# Nanobody side-chain swaps against a RelE/ParE family toxin

Target, a type II toxin-antitoxin RelE/ParE family toxin from Pseudomonadota (possibly one domain of it): MKNFKFINKQSHKEFKTLPETIRIRFANDLNAICQNKAPFSKFKHLKESVGIGAIELIENGRPAFRTIYVAKFQNTVFILHSFTKTTNGVDKKAMAIAKKRYKLISLV

Starting nanobody (VHH): QVQLQESGGGLVQAGGSLRLSCAASGSDFDLSTVGWYRQAPGKQREFVAISFAGVAVYAGSVKGRFTISRDNAKNTVYLQMNSLEPEDTAVYYCNVNDMINGYWGQGTQVTVSA

This is the structural model for those sequences.
Amino acid sequence: MKNFKFINKQSHKEFKTLPETIRIRFANDLNAICQNKAPFSKFKHLKESVGIGAIELIENGRPAFRTIYVAKFQNTVFILHSFTKTTNGVDKKAMAIAKKRYKLISLV
Amino acid sequence: QVQLQESGGGLVQAGGSLRLSCAASGSDFDLSTVGWYRQAPGKQREFVAISFAGVAVYAGSVKGRFTISRDNAKNTVYLQMNSLEPEDTAVYYCNVNDMINGYWGQGTQVTVSA
């Protein structure tokens, strides 16, 4: 029912640089979310660090990967930021990027 | 503005193949998510396949039989449908989502006879 979009060219480029197996796993998660189903991967709500309705998909490993999306809207899931996790705990740089891009949604 | 033109539908016997095309006019096709959806009589529109960021995702019922592809130079998305079954009978719709808007085609009829 919903469609998904990259919020900008940078978000698209980041996702495309993820390894193919990770891109396929996150793509399956995002497609499930667009059908109003739960993602298959582990996830974390980012209400305080990014904004209401922001969720981080989690692929642990060496290296570990993340993608952050917003699904609170009726018709659209926005992909904000995809990255390789290089820190234990909160990745403040990644959260700041996602938060800045979260604000772009109101402009579209 | 994006305008979508679908083609390639028709009547085919079970086990046959069809290739659907959807030509989009507009910019930023490379950055768009593109896909195919279908609607059988009396049923809800359902997901068939999507292509984005160099990967594709398929509905379970068509995986292994259908292949989505895209030609960014021609602003065209394709759906190769092999090993068609009567339950694949539906109107097939092209969908393109750029960073601003989503667009739907008018649909092309695919009919698979037993």
């Amino acid at each position: 029912m919903k469609n998904f979009k990259f919020i900008n060219k940078q978000s698209h480029k980041e996702f495309k640089t993820l390894p193919e197996t990770i891109r396929i796993r996150f793509a399956n998660d995002l497609n499930a979310i667009c059908q109003n189903k739960a993602p298959f991967s582990k996830f974390k709500h980012l209400k305080e660090s990014v904004g209401i309705g922001a969720i981080e998909l989690i692929e642990n490993g060496r290296p570990a990967f993340r993608t952050i999306y917003v699904a609170k809207f009726q018709n659209t899931v926005f992909i904000l930021h995809s990255f390789t996790k290089t820190t234990n705990g909160v990745d403040k740089k990644a959260m700041a990027i996602a938060k800045k891009r979260y604000k772009l949604i109101s402009l579209v | 503005q994006v305008q979508l033109q679908e083609s390639g539908g028709g009547l085919v016997q079970a086990g046959g193949s069809l290739r659907l095309s959807c030509a989009a006019s507009g910019s930023d096709f490379d950055l768009s998510t593109v896909g195919w959806y279908r609607q059988a009589p009396g049923k809800q529109r359902e997901f068939v396949a999507i292509s984005f960021a160099g990967v594709a995702v398929y509905a379970g019922s068509v995986k292994g039989r259908f292949t989505i592809s895209r030609d960014n130079a021609k602003n065209t998305v394709y759906l190769q449908m092999n090993s068609l079954e009567p339950e694949d009978t539906a109107v097939y719709y092209c969908n393109v989502n750029d960073m601003i808007n989503g667009y739907w085609g008018q649909g092309t009829q695919v009919t698979v006879s037993a």

The site spanned the target's N-terminal strand (N3 to F6), the loop after it (I7, N8) and helical residues from K9 to Q35. In the starting design, CDR3 lay along the strand and loop, CDR1 met target F4, K9 and H12, and CDR2 covered target F4, F6, F15 and the helical surface from R23 to N31.

All structures and binding outcomes here were computed, and none came from an assay. Each mutant was built on the best design so far, called the reference, and compared with it. Numbering runs sequentially along each chain, without an antibody scheme, and every swap is in the nanobody.

## A53I

The A53I mutant was predicted to bind far less avidly than the reference and was dropped. In CDR2, A53 had packed against target F15 while its backbone hydrogen-bonded to target R23. Isoleucine reached F6, H12, F15 and K16 but lost that bond. Despite the wider contact, its bulk probably pushed the loop out of position.

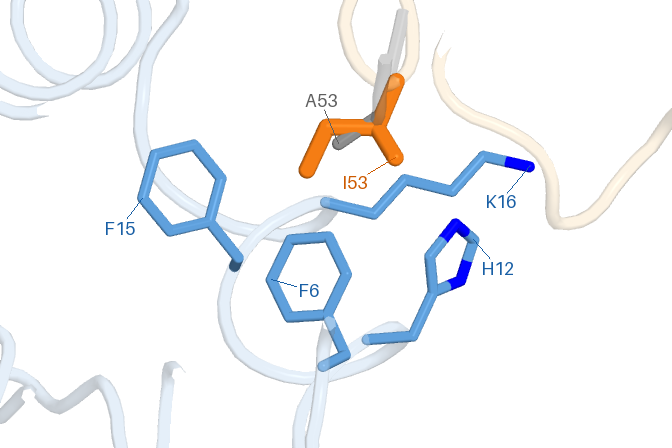
A53I near target F6, H12, F15 and K16, with the old side chain gray, the new one orange and target residues blue. In every panel, a dashed line is a polar contact in that particular model; some don't hold up in repeat predictions, and the text doesn't count them.

## L31V and M99L

With L31V and M99L together, predicted binding improved, and this mutant became the reference. In CDR1, the shorter V31 stayed on target H12 but left K9. In CDR3, L99 kept methionine's contacts with target N8 and K9 and added F6, a natural partner for a hydrophobic side chain. Nanobody D28 also gained a salt bridge to target K9, and A53 reached target K16. This mutant alone could not apportion the credit.

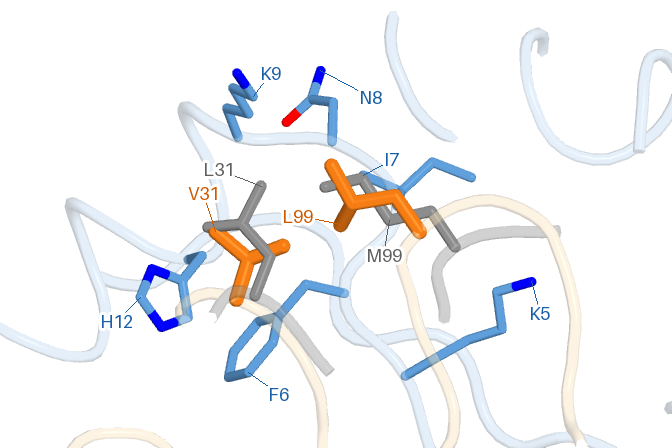
L31V and M99L with target K5, F6, I7, N8, K9 and H12.

## G54V

Against the reference, G54V was predicted to leave the nanobody a poorer binder, so glycine stayed. This CDR2 residue had only grazed target R23, whereas valine packed on K16 and R23. Neighbouring A53 gained contact with target F6 but lost its backbone hydrogen bond to R23. The turn may have needed glycine's conformational freedom to present that bond.

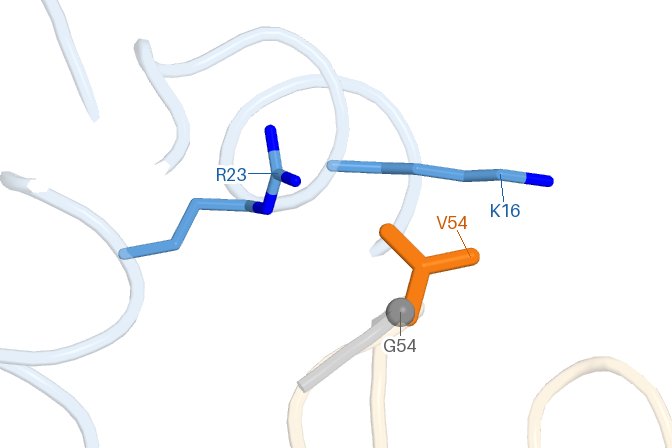
G54V with target K16 and R23.

## N101G

N101G strengthened predicted binding and was carried into the reference. Asparagine and glycine at this CDR3 position both made only marginal contact with target K5, so the contacts did not explain the gain. Glycine may have eased the loop's conformation.

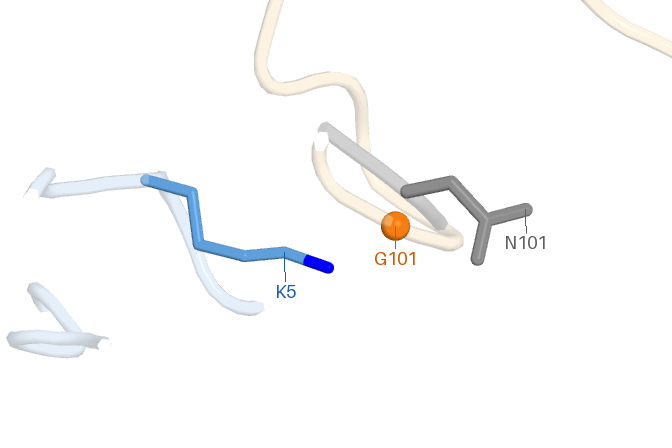
N101G beside target K5.

## L99G

The L99G mutant was expected to bind far less avidly than the reference and was rejected. L99 had made a backbone hydrogen bond to target K5 and packed on F6, N8 and K9. Glycine preserved the bond but lost the packing, and nanobody A53 came away from target K16. The backbone bond apparently could not make up for the missing side chain.

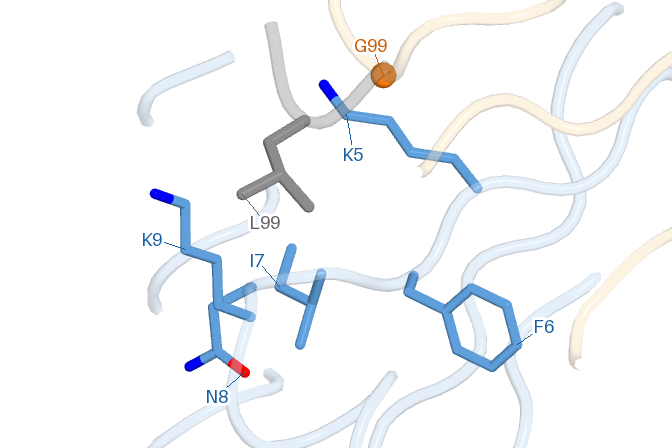
L99G with target K5, F6, I7, N8 and K9.

## L99M

With L99M, predicted binding worsened, and leucine stayed. Methionine still lay against target N8 and K9, but lacked the F6 contact and the backbone bond to K5. A flexible, unbranched chain seemed to seat CDR3 less well. Because this reversed one half of the earlier pair, it suggested that M99L had contributed to that gain.

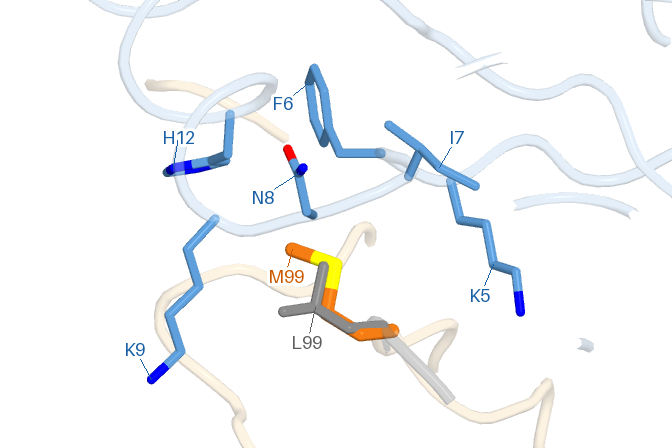
L99M with target K5, F6, I7, N8, K9 and H12.

## D30E and V31I

Together, D30E and V31I were predicted to leave binding about level with the reference, and neither was kept. In CDR1, I31 packed on target H12 as valine had, while the longer E30 brushed K16 as well as H12. Nanobody V57 gained contact with target N28, but the D28 salt bridge and the L99 packing with target K9 both disappeared. Gains and losses may have cancelled.

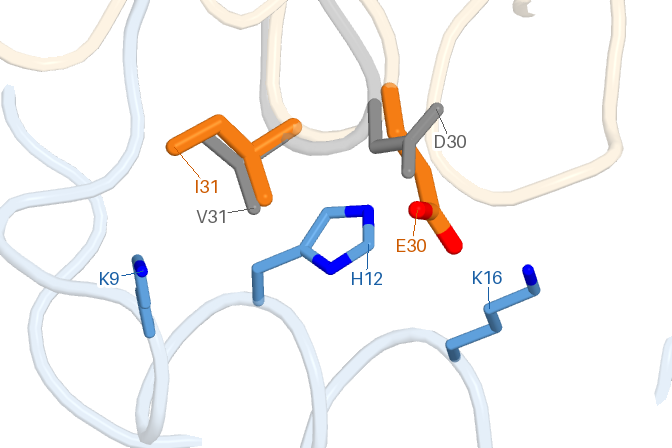
D30E and V31I with target K9, H12 and K16.

## D98Q

D98Q impaired modelled binding and was discarded. The backbone of D98, in CDR3, had hydrogen-bonded to target K5, which glutamine only skimmed. Since the lost bond came from the main chain, aspartate may have helped by shaping the loop. Its negative charge may also have suited this lysine-rich stretch.

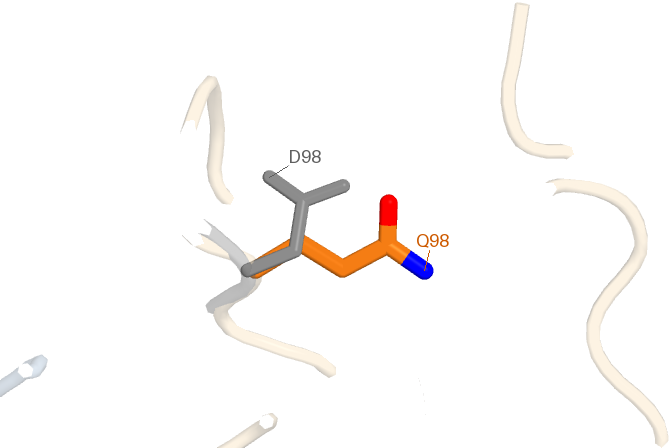
D98Q, with no target residue near enough to be drawn.

## L99V

The L99V mutant was predicted to bind about as well as the reference, which kept its leucine. Valine preserved the backbone bond to target K5 and the packing on N8, trading F6 and K9 for I7. Both branched residues thus combined the bond with side-chain packing, whereas glycine and methionine had each lacked one of the two.

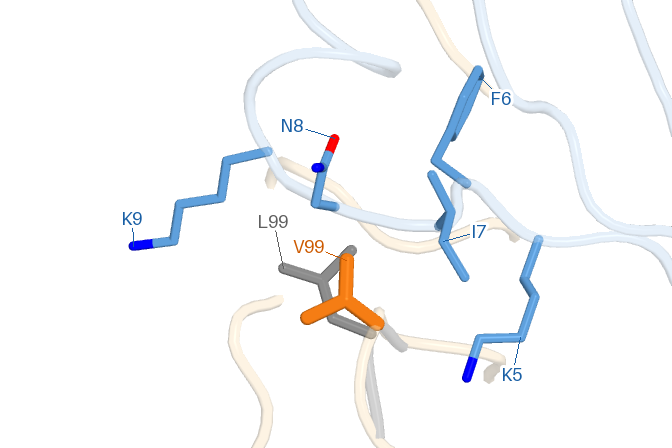
L99V with target K5, F6, I7, N8 and K9.

## T33P

Computed binding improved with T33P, which joined the reference. In CDR1, threonine had packed on target F4 and hydrogen-bonded to its backbone. Proline gave up the bond but lay across F4, K5 and F6, while nanobody L99 withdrew from F6. A rigid, nonpolar ring seemed to suit this aromatic stretch of strand better than a hydroxyl.

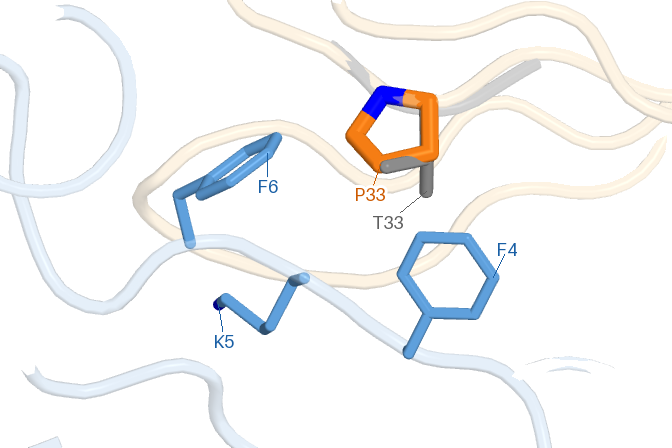
T33P with target F4, K5 and F6.

## D30E

D30E on its own was predicted to leave binding essentially unchanged and was not adopted. Aspartate had grazed target H12, and glutamate grazed both H12 and K16. The longer acid formed no salt bridge with the lysine, consistent with a position at the rim of the interface.

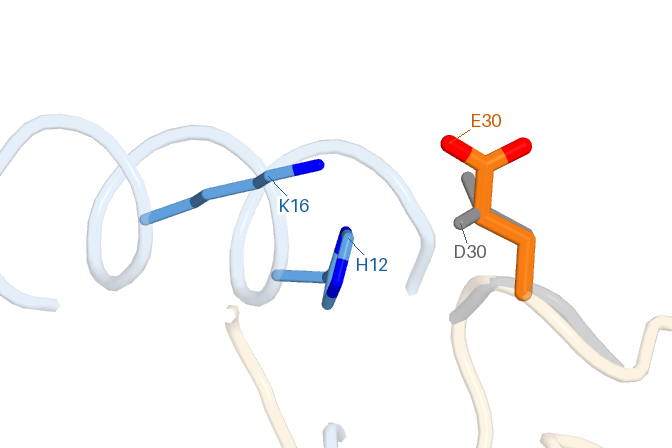
D30E with target H12 and K16.

## P33S

P33S weakened predicted binding, so proline remained. Serine restored the hydrogen bond to the backbone of target F4 and packed on that residue, but lost K5 and F6. Nanobody L99 regained target F6, while A53 lost target K16 and D98 lost its backbone bond to target K5. As with threonine, the hydroxyl's bond appeared to be worth less than proline's broader fit.

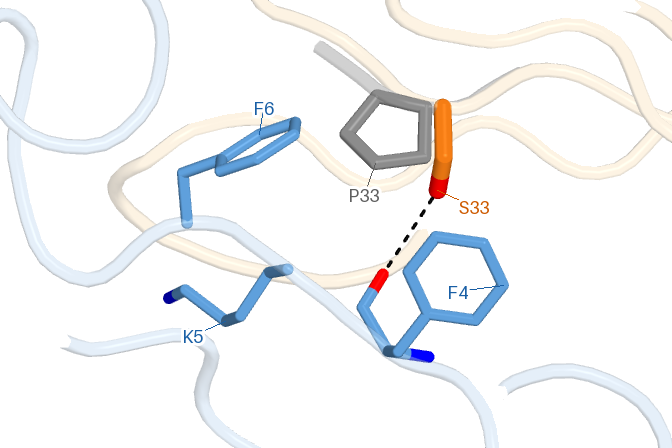
P33S with target F4, K5 and F6.

## F52V

The F52V mutant was expected to bind more avidly than the reference and replaced it. In CDR2, phenylalanine had touched target F4, F6, F15 and A27, and valine retained only F4 and F6. Elsewhere, nanobody R45 reached target M1, I50 reached target N31, and V57 moved from target N31 to N28. Removing the ring may have let the surrounding surface settle more closely.

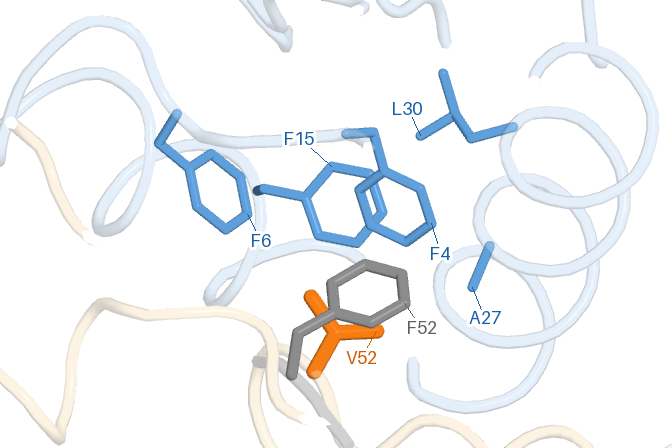
F52V with target F4, F6, F15, A27 and L30.

## A53L

With A53L, predicted binding worsened greatly, and alanine stayed. A53 had fitted against target F15 and K16, with its backbone bonded to R23. The leucine mutant gave no reliable bound structure, so its contacts could not be read. Together with A53I, the result suggested that there was little room here.

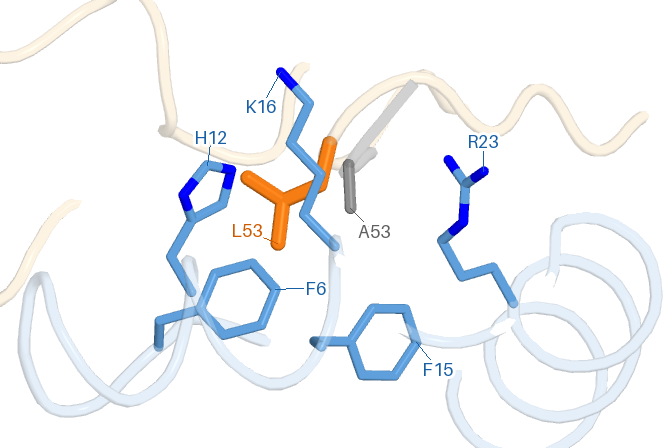
A53L laid onto the earlier design's pose, with target F6, H12, F15, K16 and R23.

## D30N

Against the reference, D30N was predicted to make little difference and was not kept. Asparagine, like aspartate, made only glancing contact with target H12. Neither lengthening this CDR1 side chain nor removing its charge seemed to matter much.

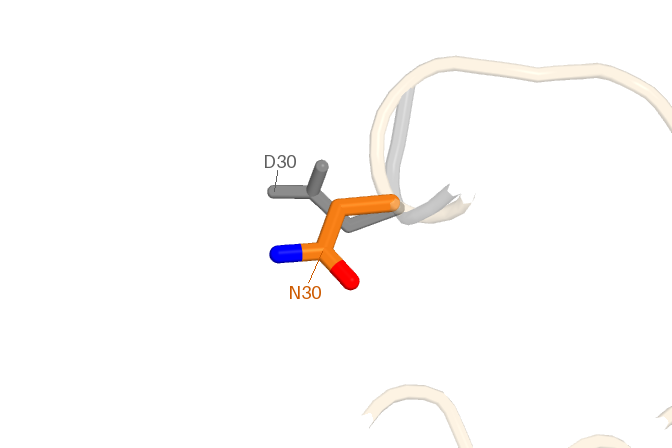
D30N, with no target residue close enough to be shown.

## L99G with P33 and V52 in place

L99G, repeated on the updated reference, severely impaired predicted binding and was again rejected. Leucine's packing on target N8 and K9 vanished, this time along with its backbone bond to K5, and glycine merely brushed target K5 and T76. Nanobody N97 gained packing on target K5 and a bond to the F4 backbone. However, D98 lost its bond to target K5, and R45 and I50 left target M1 and N31, respectively. These scattered changes suggested that the nanobody shifted without its anchor.

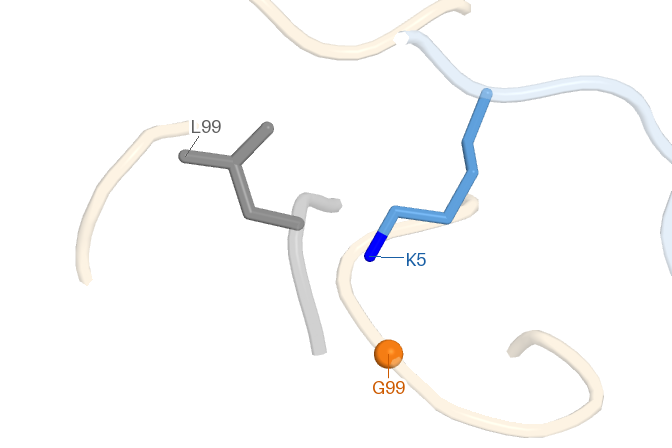
L99G near target K5, with the old binder laid onto the new pose.

## What the predictions favored

The best design carried L31V, T33P, F52V, M99L and N101G. It was predicted to bind far better than the start, with a confidently modelled interface.

Final nanobody: QVQLQESGGGLVQAGGSLRLSCAASGSDFDVSPVGWYRQAPGKQREFVAISVAGVAVYAGSVKGRFTISRDNAKNTVYLQMNSLEPEDTAVYYCNVNDLIGGYWGQGTQVTVSA

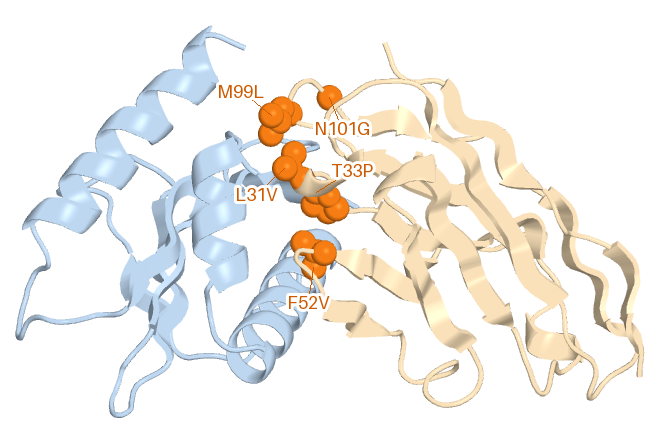
The whole final complex, with the target pale blue, the nanobody pale orange and side chains that differ from the start as orange spheres.

The predictions favored a CDR3 held against the target's N-terminal strand. Nanobody residues 98 to 100 made backbone bonds to target K5, while Y37 and N95 hydrogen-bonded to target N3. Position 99 needed a branched hydrophobic side chain, leucine or valine, and fared worse with methionine and far worse with glycine. Aspartate was preferred to glutamine at 98, and glycine to asparagine at 101.

Target F4 and F6 favored compact nonpolar partners: proline at nanobody position 33 over threonine or serine, and valine at 52 over phenylalanine. Around them, nanobody V31 rested on target H12, D28 paired with target K9, and F47, I50, V55 and V57 covered the helical surface from R23 to N31. Position 30 tolerated aspartate, glutamate or asparagine.

Near target F15, K16 and R23, the predictions favored a small CDR2 turn, with alanine at 53, glycine at 54 and the backbone bond to R23 intact. Bulkier side chains there were best avoided, even when they touched more of the target.